Nanobody design against bacterial translation initiation factor IF-1

The surface this nanobody covers on IF-1 spans the N-terminal tail, exposed strands, a neighboring loop and a short helix, and mixes aromatic side chains with positive charges.

Target sequence: MKNNVTTIEGEVIENLPNTLFKIHLDESEKIIIGYLSGKMRKHYIKILPGDRVKVEMTPYDLDRGRIVYRKSS

Starting nanobody: QVQLVETGGGSVQAGDSLTLSCAASERLDDFELLGWYRQVPGKEREPVAALTVVIGVGNYADSVEGRFTISRDNAKNTMYLRMSSLKPEDTAVYYCAANEDGIRVDDFKYWGQGTQVTVSS

The predicted pose of the binder on its target:
Amino acid sequence: MKNNVTTIEGEVIENLPNTLFKIHLDESEKIIIGYLSGKMRKHYIKILPGDRVKVEMTPYDLDRGRIVYRKSS
Amino acid sequence: QVQLVETGGGSVQAGDSLTLSCAASERLDDFELLGWYRQVPGKEREPVAALTVVIGVGNYADSVEGRFTISRDNAKNTMYLRMSSLKPEDTAVYYCAANEDGIRVDDFKYWGQGTQVTVSS
């Protein structure tokens, strides 16, 4: 099974329904859909447009990523 | 304390289908990753399938891709492994597993007791 997880930084552009987020990734012009890690959901982390985030990406889903860190703007 | 219980194992013939069930003591939406491992006696456990709960994406070992499907039923707090076109090489003890915080298949936190699947030629 593929177990490669990479971390990419990006900027939150827009909050979406159901606690999802549009994120512009730094390394590309790509916009992905972000979701909070289990830890961040448990701690009720609030994400706002303009926030800097670290996103974990897998090789088998290039359009969605797991938010693991947030730096408030 | 999280508890996972597998059922549905048994003996079948090559080419048959079999569905494993794994009942959880917690809501499935409380987990980030659900999955299945298997172990042949004398070998290390190997991952078979994993499901990222929030996005509903499945990831499979190359040896089972196209034959096995991981799924879940939130109303029953149960995940499933549908196994089709079974081969003698699929004979193993199958374990369900879960993690509330992580998407790596080598970082499962909670494990079931296992259910035997035997595939005869």

Numbering runs sequentially along each chain, without an antibody scheme. At the start, the binder's CDR2 lies against target Tyr35 and Tyr60, CDR1 and CDR3 meet around target Gly38 and Arg66, and CDR3 also follows the tail. Every structure and binding effect here is computed, not measured. Each round mutates the template, the best design so far. Mutated residues are the binder's, and the residues they touch are the target's.

1. In CDR3, Gly102 goes to Gln and Asp106 to Gln. The glycine grazes Arg66, and the aspartate hydrogen-bonds to Asn3. Predicted binding against the template: weaker. Neither glutamine keeps a steady contact, and although a few contacts form elsewhere, binder Asp101 loses its hydrogen bonds to the backbone of Gly38 and Lys39. The loop may have shifted. The template stays.

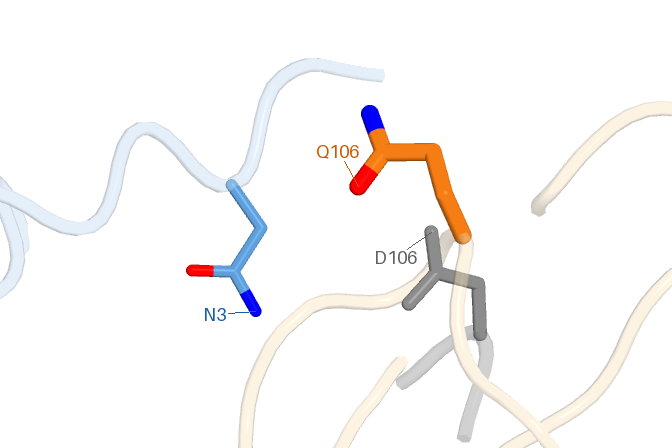
Asp106 to Gln near target Asn3, with the old side chain gray, the new one orange and target residues blue. Throughout, dashed lines are the polar contacts of just the one model drawn; the description keeps to bonds found in a majority of the models.

2. In CDR2, Thr52 goes to Ile and Gly56 to Asp. The threonine rests on Tyr35, while the glycine has no steady partner. This variant is predicted to be better able to bind. Ile52 still meets Tyr35, and Asp56 makes no lasting contact. A more hydrophobic side chain plausibly suits the aromatic ring, though neither mutation is tested alone. Both enter the template.

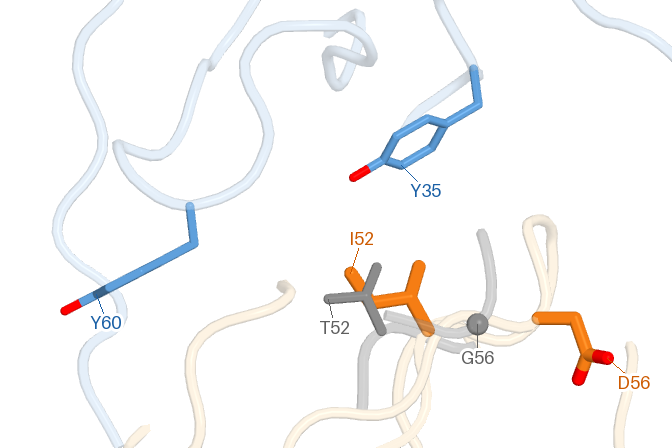
Thr52 to Ile and Gly56 to Asp, with target Tyr35 and Tyr60.

3. Asn99 to Val changes a CDR3 residue with no steady target contact. As a result, predicted affinity is gained. The valine makes no contact either, although binder Asn59 regains a contact with Met1 lost in the previous round. The effect is probably indirect, perhaps through the shape of CDR3. Val99 is carried forward.

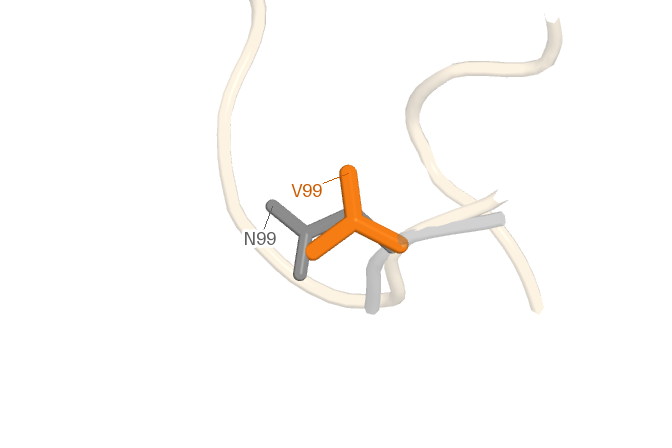
Asn99 to Val, with no target residue near enough to draw.

4. Glu32 to Arg in CDR1 comes with Ile103 to Phe in CDR3. The glutamate lies against Ser37 and Gly38, hydrogen-bonds to the Gly38 backbone and forms a salt bridge with Arg66, which the isoleucine also touches. The computed verdict: a large setback. No reliable bound arrangement emerges. Placing a positive charge beside Arg66 is a likely cause, though the bulkier phenylalanine may contribute. Both are dropped.

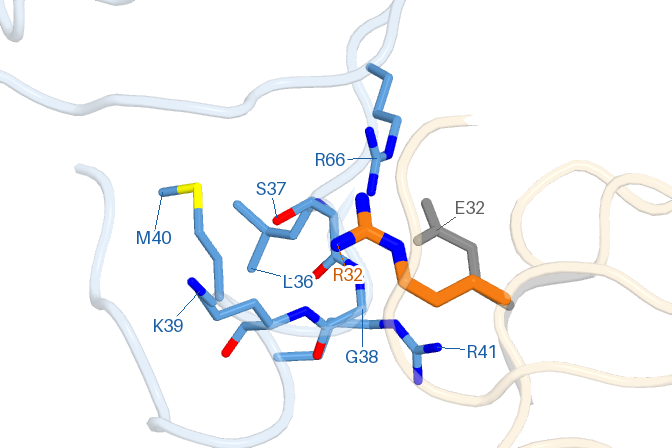
Glu32 to Arg overlaid on the template's pose, near target Gly38, Arg41 and Arg66.

5. Glu32 to Asp shortens the same Arg66 partner by one carbon. Basically, this leaves predicted binding about where it was. Asp32 packs less but keeps the Gly38 hydrogen bond and pairs with both Arg41 and Arg66. Negative charge seems to matter more here than exact length. The template keeps Glu32.

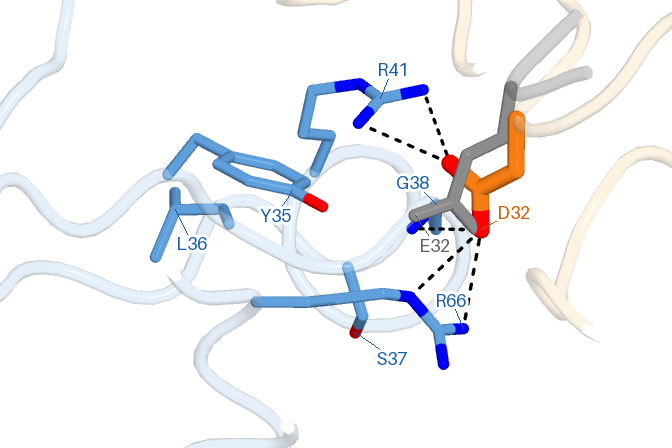
Glu32 to Asp, with target Gly38, Arg41 and Arg66.

6. Val105 to Pro alters a CDR3 residue that touches Met1 and hydrogen-bonds to Asn3 through its backbone. Compared with the template, modelled binding is weaker. Proline sits against both residues, but the hydrogen bond disappears. Its ring leaves no backbone NH to donate, which probably explains the loss. Val105 stays.

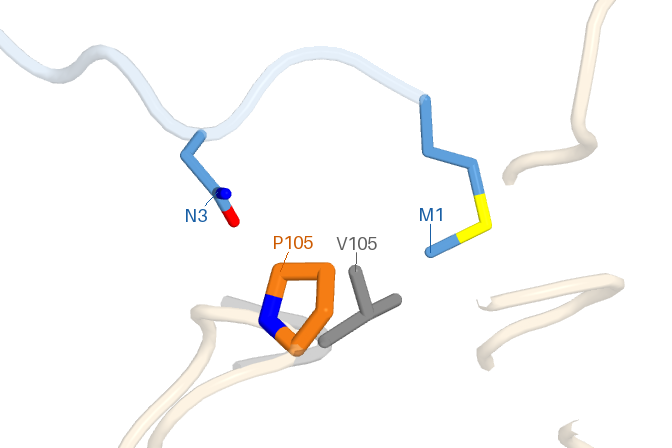
Val105 to Pro, with target Met1 and Asn3.

7. In CDR3, Gly102 goes to Ile and Arg104 to Lys. The glycine only brushes Arg66, and the arginine lies against Asn3. The pair is expected to leave the binder far less able to bind. Its position on the target becomes uncertain. Since lysine preserves the charge, crowding or loop strain from replacing glycine is the more tempting explanation, but it is not isolated. Neither is kept.

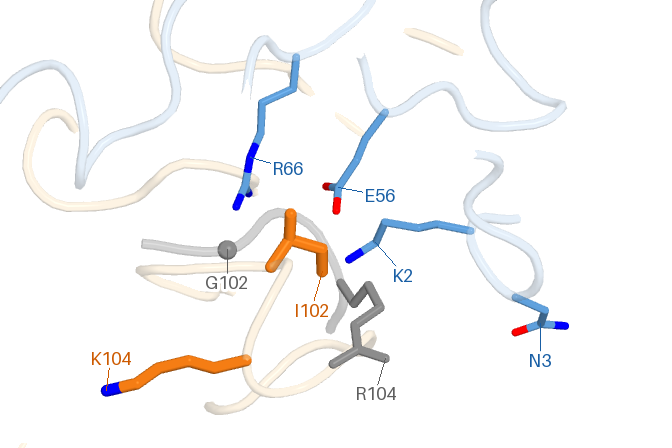
Gly102 to Ile and Arg104 to Lys, with target Asn3, Glu56 and Arg66.

8. Glu100 to Leu accompanies Asp101 to Glu, both in CDR3. Glu100 grazes Gly38, while Asp101 sits against Gly38 and Lys39, hydrogen-bonds to their backbone and pairs with Arg66. With these mutations, much predicted affinity is lost. Leu100 barely reaches Lys42, and Glu101 keeps the salt bridge but not the Gly38 hydrogen bond. The longer acid may fit poorly, or removing a negative charge near this basic helix may hurt. The template is unchanged.

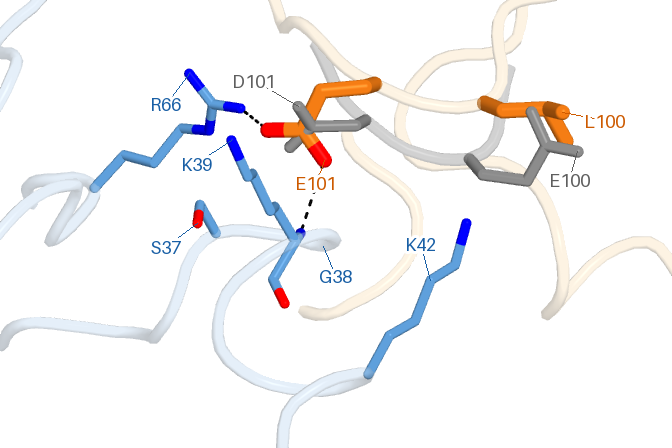
Glu100 to Leu and Asp101 to Glu, with target Gly38, Lys39, Lys42 and Arg66.

9. Arg104 to Phe and Val105 to Gly change the CDR3 stretch that touches Asn3 and Met1. In summary, the prediction is a major setback. Phe104 meets Tyr60 instead of Asn3, and Gly105 only skims the tail, without the backbone hydrogen bond. The hold on the tail probably loosens, so both are set aside.

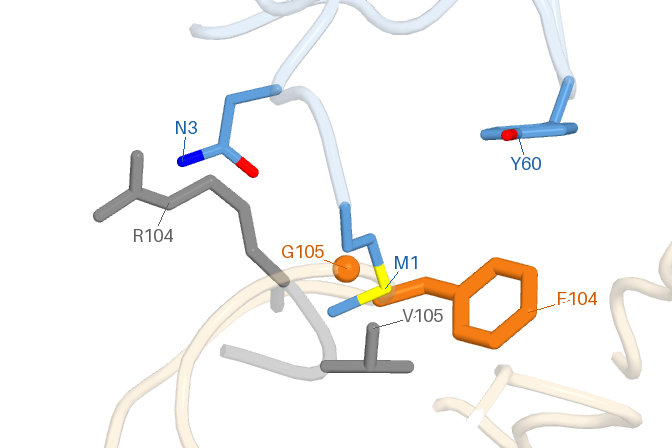
Arg104 to Phe and Val105 to Gly, with target Met1, Asn3 and Tyr60.

10. Asn59 to Ser in CDR2 joins Ile103 to Ala in CDR3. The asparagine contacts Met1 and Tyr60, and the isoleucine leans on Arg66. Together they push predicted binding sharply downward. No dependable complex is obtained. Both side chains shrink, which may leave gaps at two parts of the interface. The template stands.

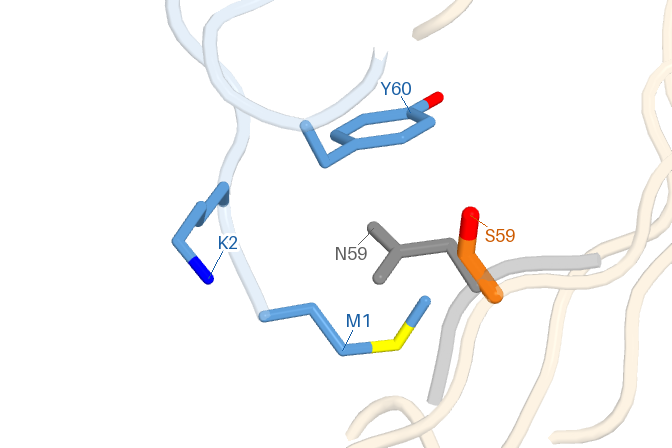
Asn59 to Ser overlaid on the template's pose, near target Met1, Lys2 and Tyr60.

11. In CDR2, Ile55 goes to Tyr and Asn59 to Ile. Ile55 touches Tyr35 and Arg64, while Asn59 touches Met1 and Tyr60. Predicted binding relative to the template: far weaker. Yet both positions keep their partners, and Tyr55 adds Leu20 and hydrogen bonds to the backbone of Ile33 and Gly65. The contacts do not explain this result, and neither mutation is kept.

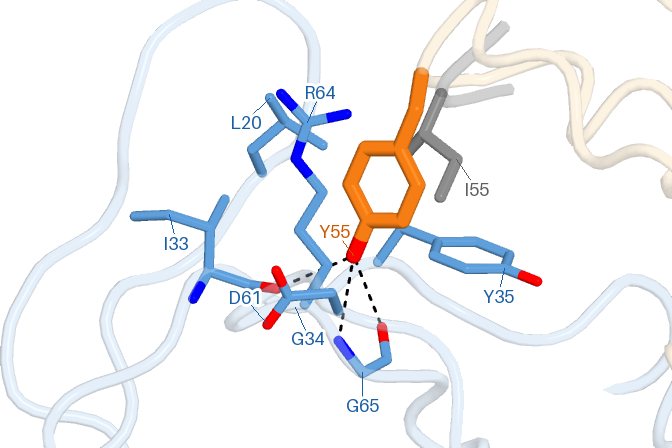
Ile55 to Tyr, with target Leu20, Ile33, Tyr35, Arg64 and Gly65.

12. Glu32 to Trp replaces the CDR1 acid that engages Gly38 and Arg66. The variant is predicted to be much less able to bind. No convincing pose is found. A large neutral ring cannot form the salt bridge and may crowd the helix, consistent with aspartate being tolerated here. Glu32 remains.

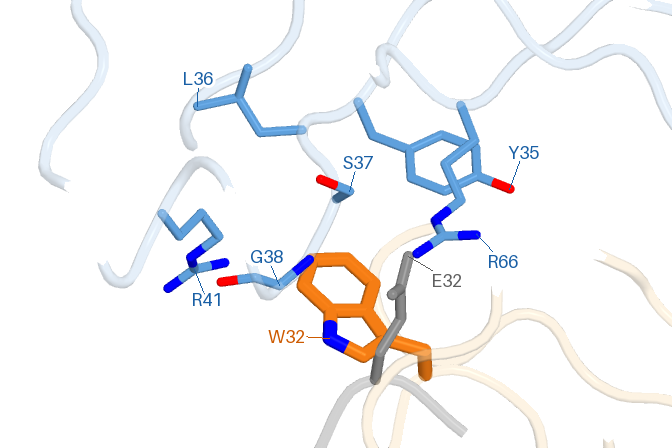
Glu32 to Trp, with target Ser37, Gly38, Arg41 and Arg66.

13. In CDR2, Ile55 goes to Val and Val57 to Ile. Ile55 rests on Tyr35 and Arg64, whereas Val57 only grazes Tyr60, Asp61 and Arg64. The exchange brings a gain in computed affinity. Val55 keeps Tyr35 and releases Arg64, while Ile57 settles against all three residues the valine grazed. Moving one carbon's worth of bulk seems to improve the fit. Both join the template.

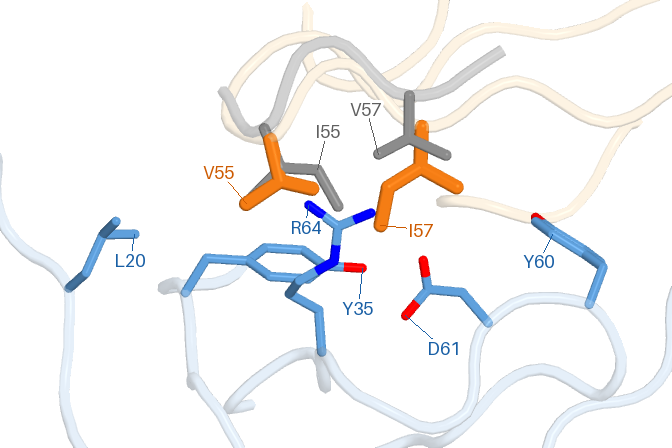
Ile55 to Val and Val57 to Ile, with target Tyr35, Tyr60, Asp61 and Arg64.

14. Glu32 to Arg is combined with Val55 to Ile. The glutamate pairs with Arg66, and the valine touches Tyr35. The predicted outcome: a severe setback. The binder has no trustworthy placement. Since earlier templates accommodate Ile55, charge reversal at position 32 is the likelier cause. Both are discarded.

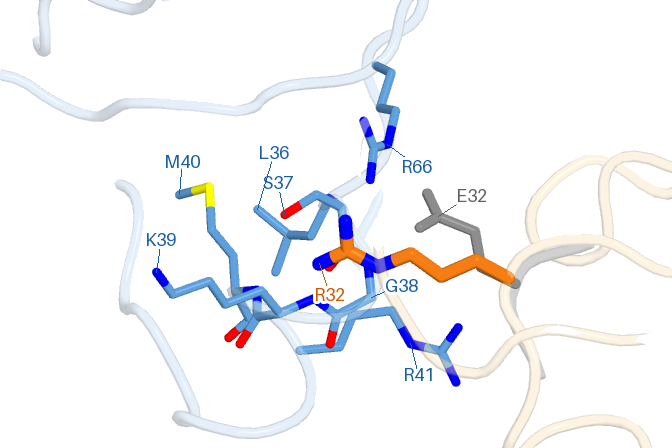
Glu32 to Arg overlaid on the template's pose, beside target Ser37, Gly38 and Arg66.

15. In CDR3, Asp101 goes to Leu and Asp106 to Asn. The first engages Gly38, Lys39 and Arg66, and the second hydrogen-bonds to Asn3. Basically, this drives expected binding steeply downward. The bound geometry is unresolved. Leucine offers neither charge nor side-chain hydrogen bonds, making it the stronger suspect, although both mutations remove an acid. The template keeps its aspartates.

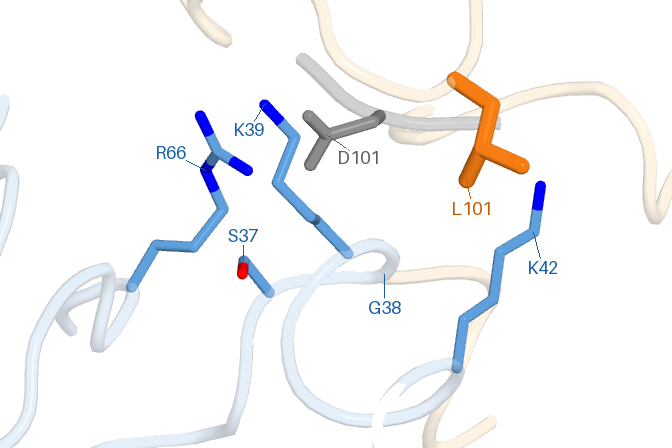
Asp101 to Leu, with target Gly38, Lys39 and Arg66.

16. Also in CDR3, Ile103 goes to Gln and Asp106 to Leu. The isoleucine lies against Val5 and Arg66, and the aspartate bonds to Asn3. Modelled binding against the template: much weaker. Again no credible pose results. A polar group replaces hydrophobic packing and a hydrophobic group replaces a hydrogen-bond partner, so either could be responsible. Neither is adopted.

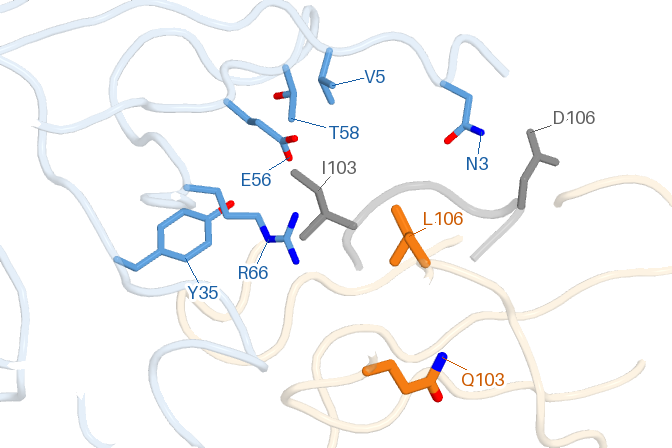
Ile103 to Gln and Asp106 to Leu overlaid on the template's pose, with target Asn3, Val5 and Arg66.

The best design comes from round 13 and carries Thr52 to Ile, Ile55 to Val, Gly56 to Asp, Val57 to Ile and Asn99 to Val. It is predicted to bind far better than the starting nanobody, with a confidently modelled interface.

Final sequence: QVQLVETGGGSVQAGDSLTLSCAASERLDDFELLGWYRQVPGKEREPVAALIVVVDIGNYADSVEGRFTISRDNAKNTMYLRMSSLKPEDTAVYYCAAVEDGIRVDDFKYWGQGTQVTVSS

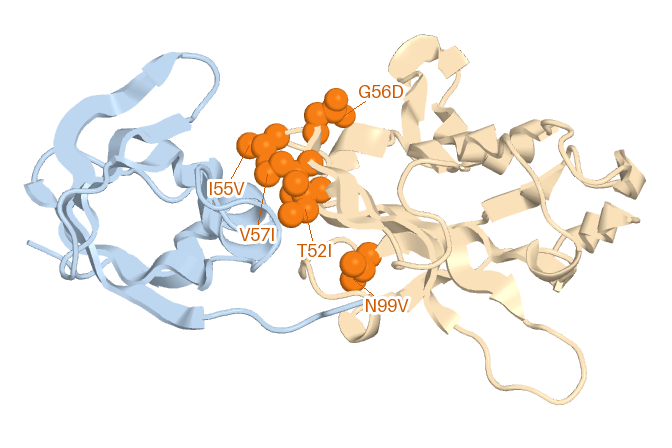
The final complex, with the target pale blue, the binder pale orange and the mutated side chains as orange spheres.

On this target, the predictions favor acids facing Arg66 and the helix backbone at Gly38 and Lys39: Glu or Asp at binder position 32, and Asp at 101. They favor modest, branched hydrophobic side chains in CDR2, with Ile52, Val54 and Val55 on target Tyr35 and Ile57 against target Tyr60, Asp61 and Arg64. Binder Val99 appears to help without touching the target.

Toward the target's tail, the favored binder retains Asn59, Ile103, Arg104, Val105 and Asp106, with Gly102 in the loop, although the evidence for most of these comes only from paired mutations. The predictions argue against a bulky or positive residue at 32, proline at 105, and trading the CDR3 acids for hydrophobic side chains.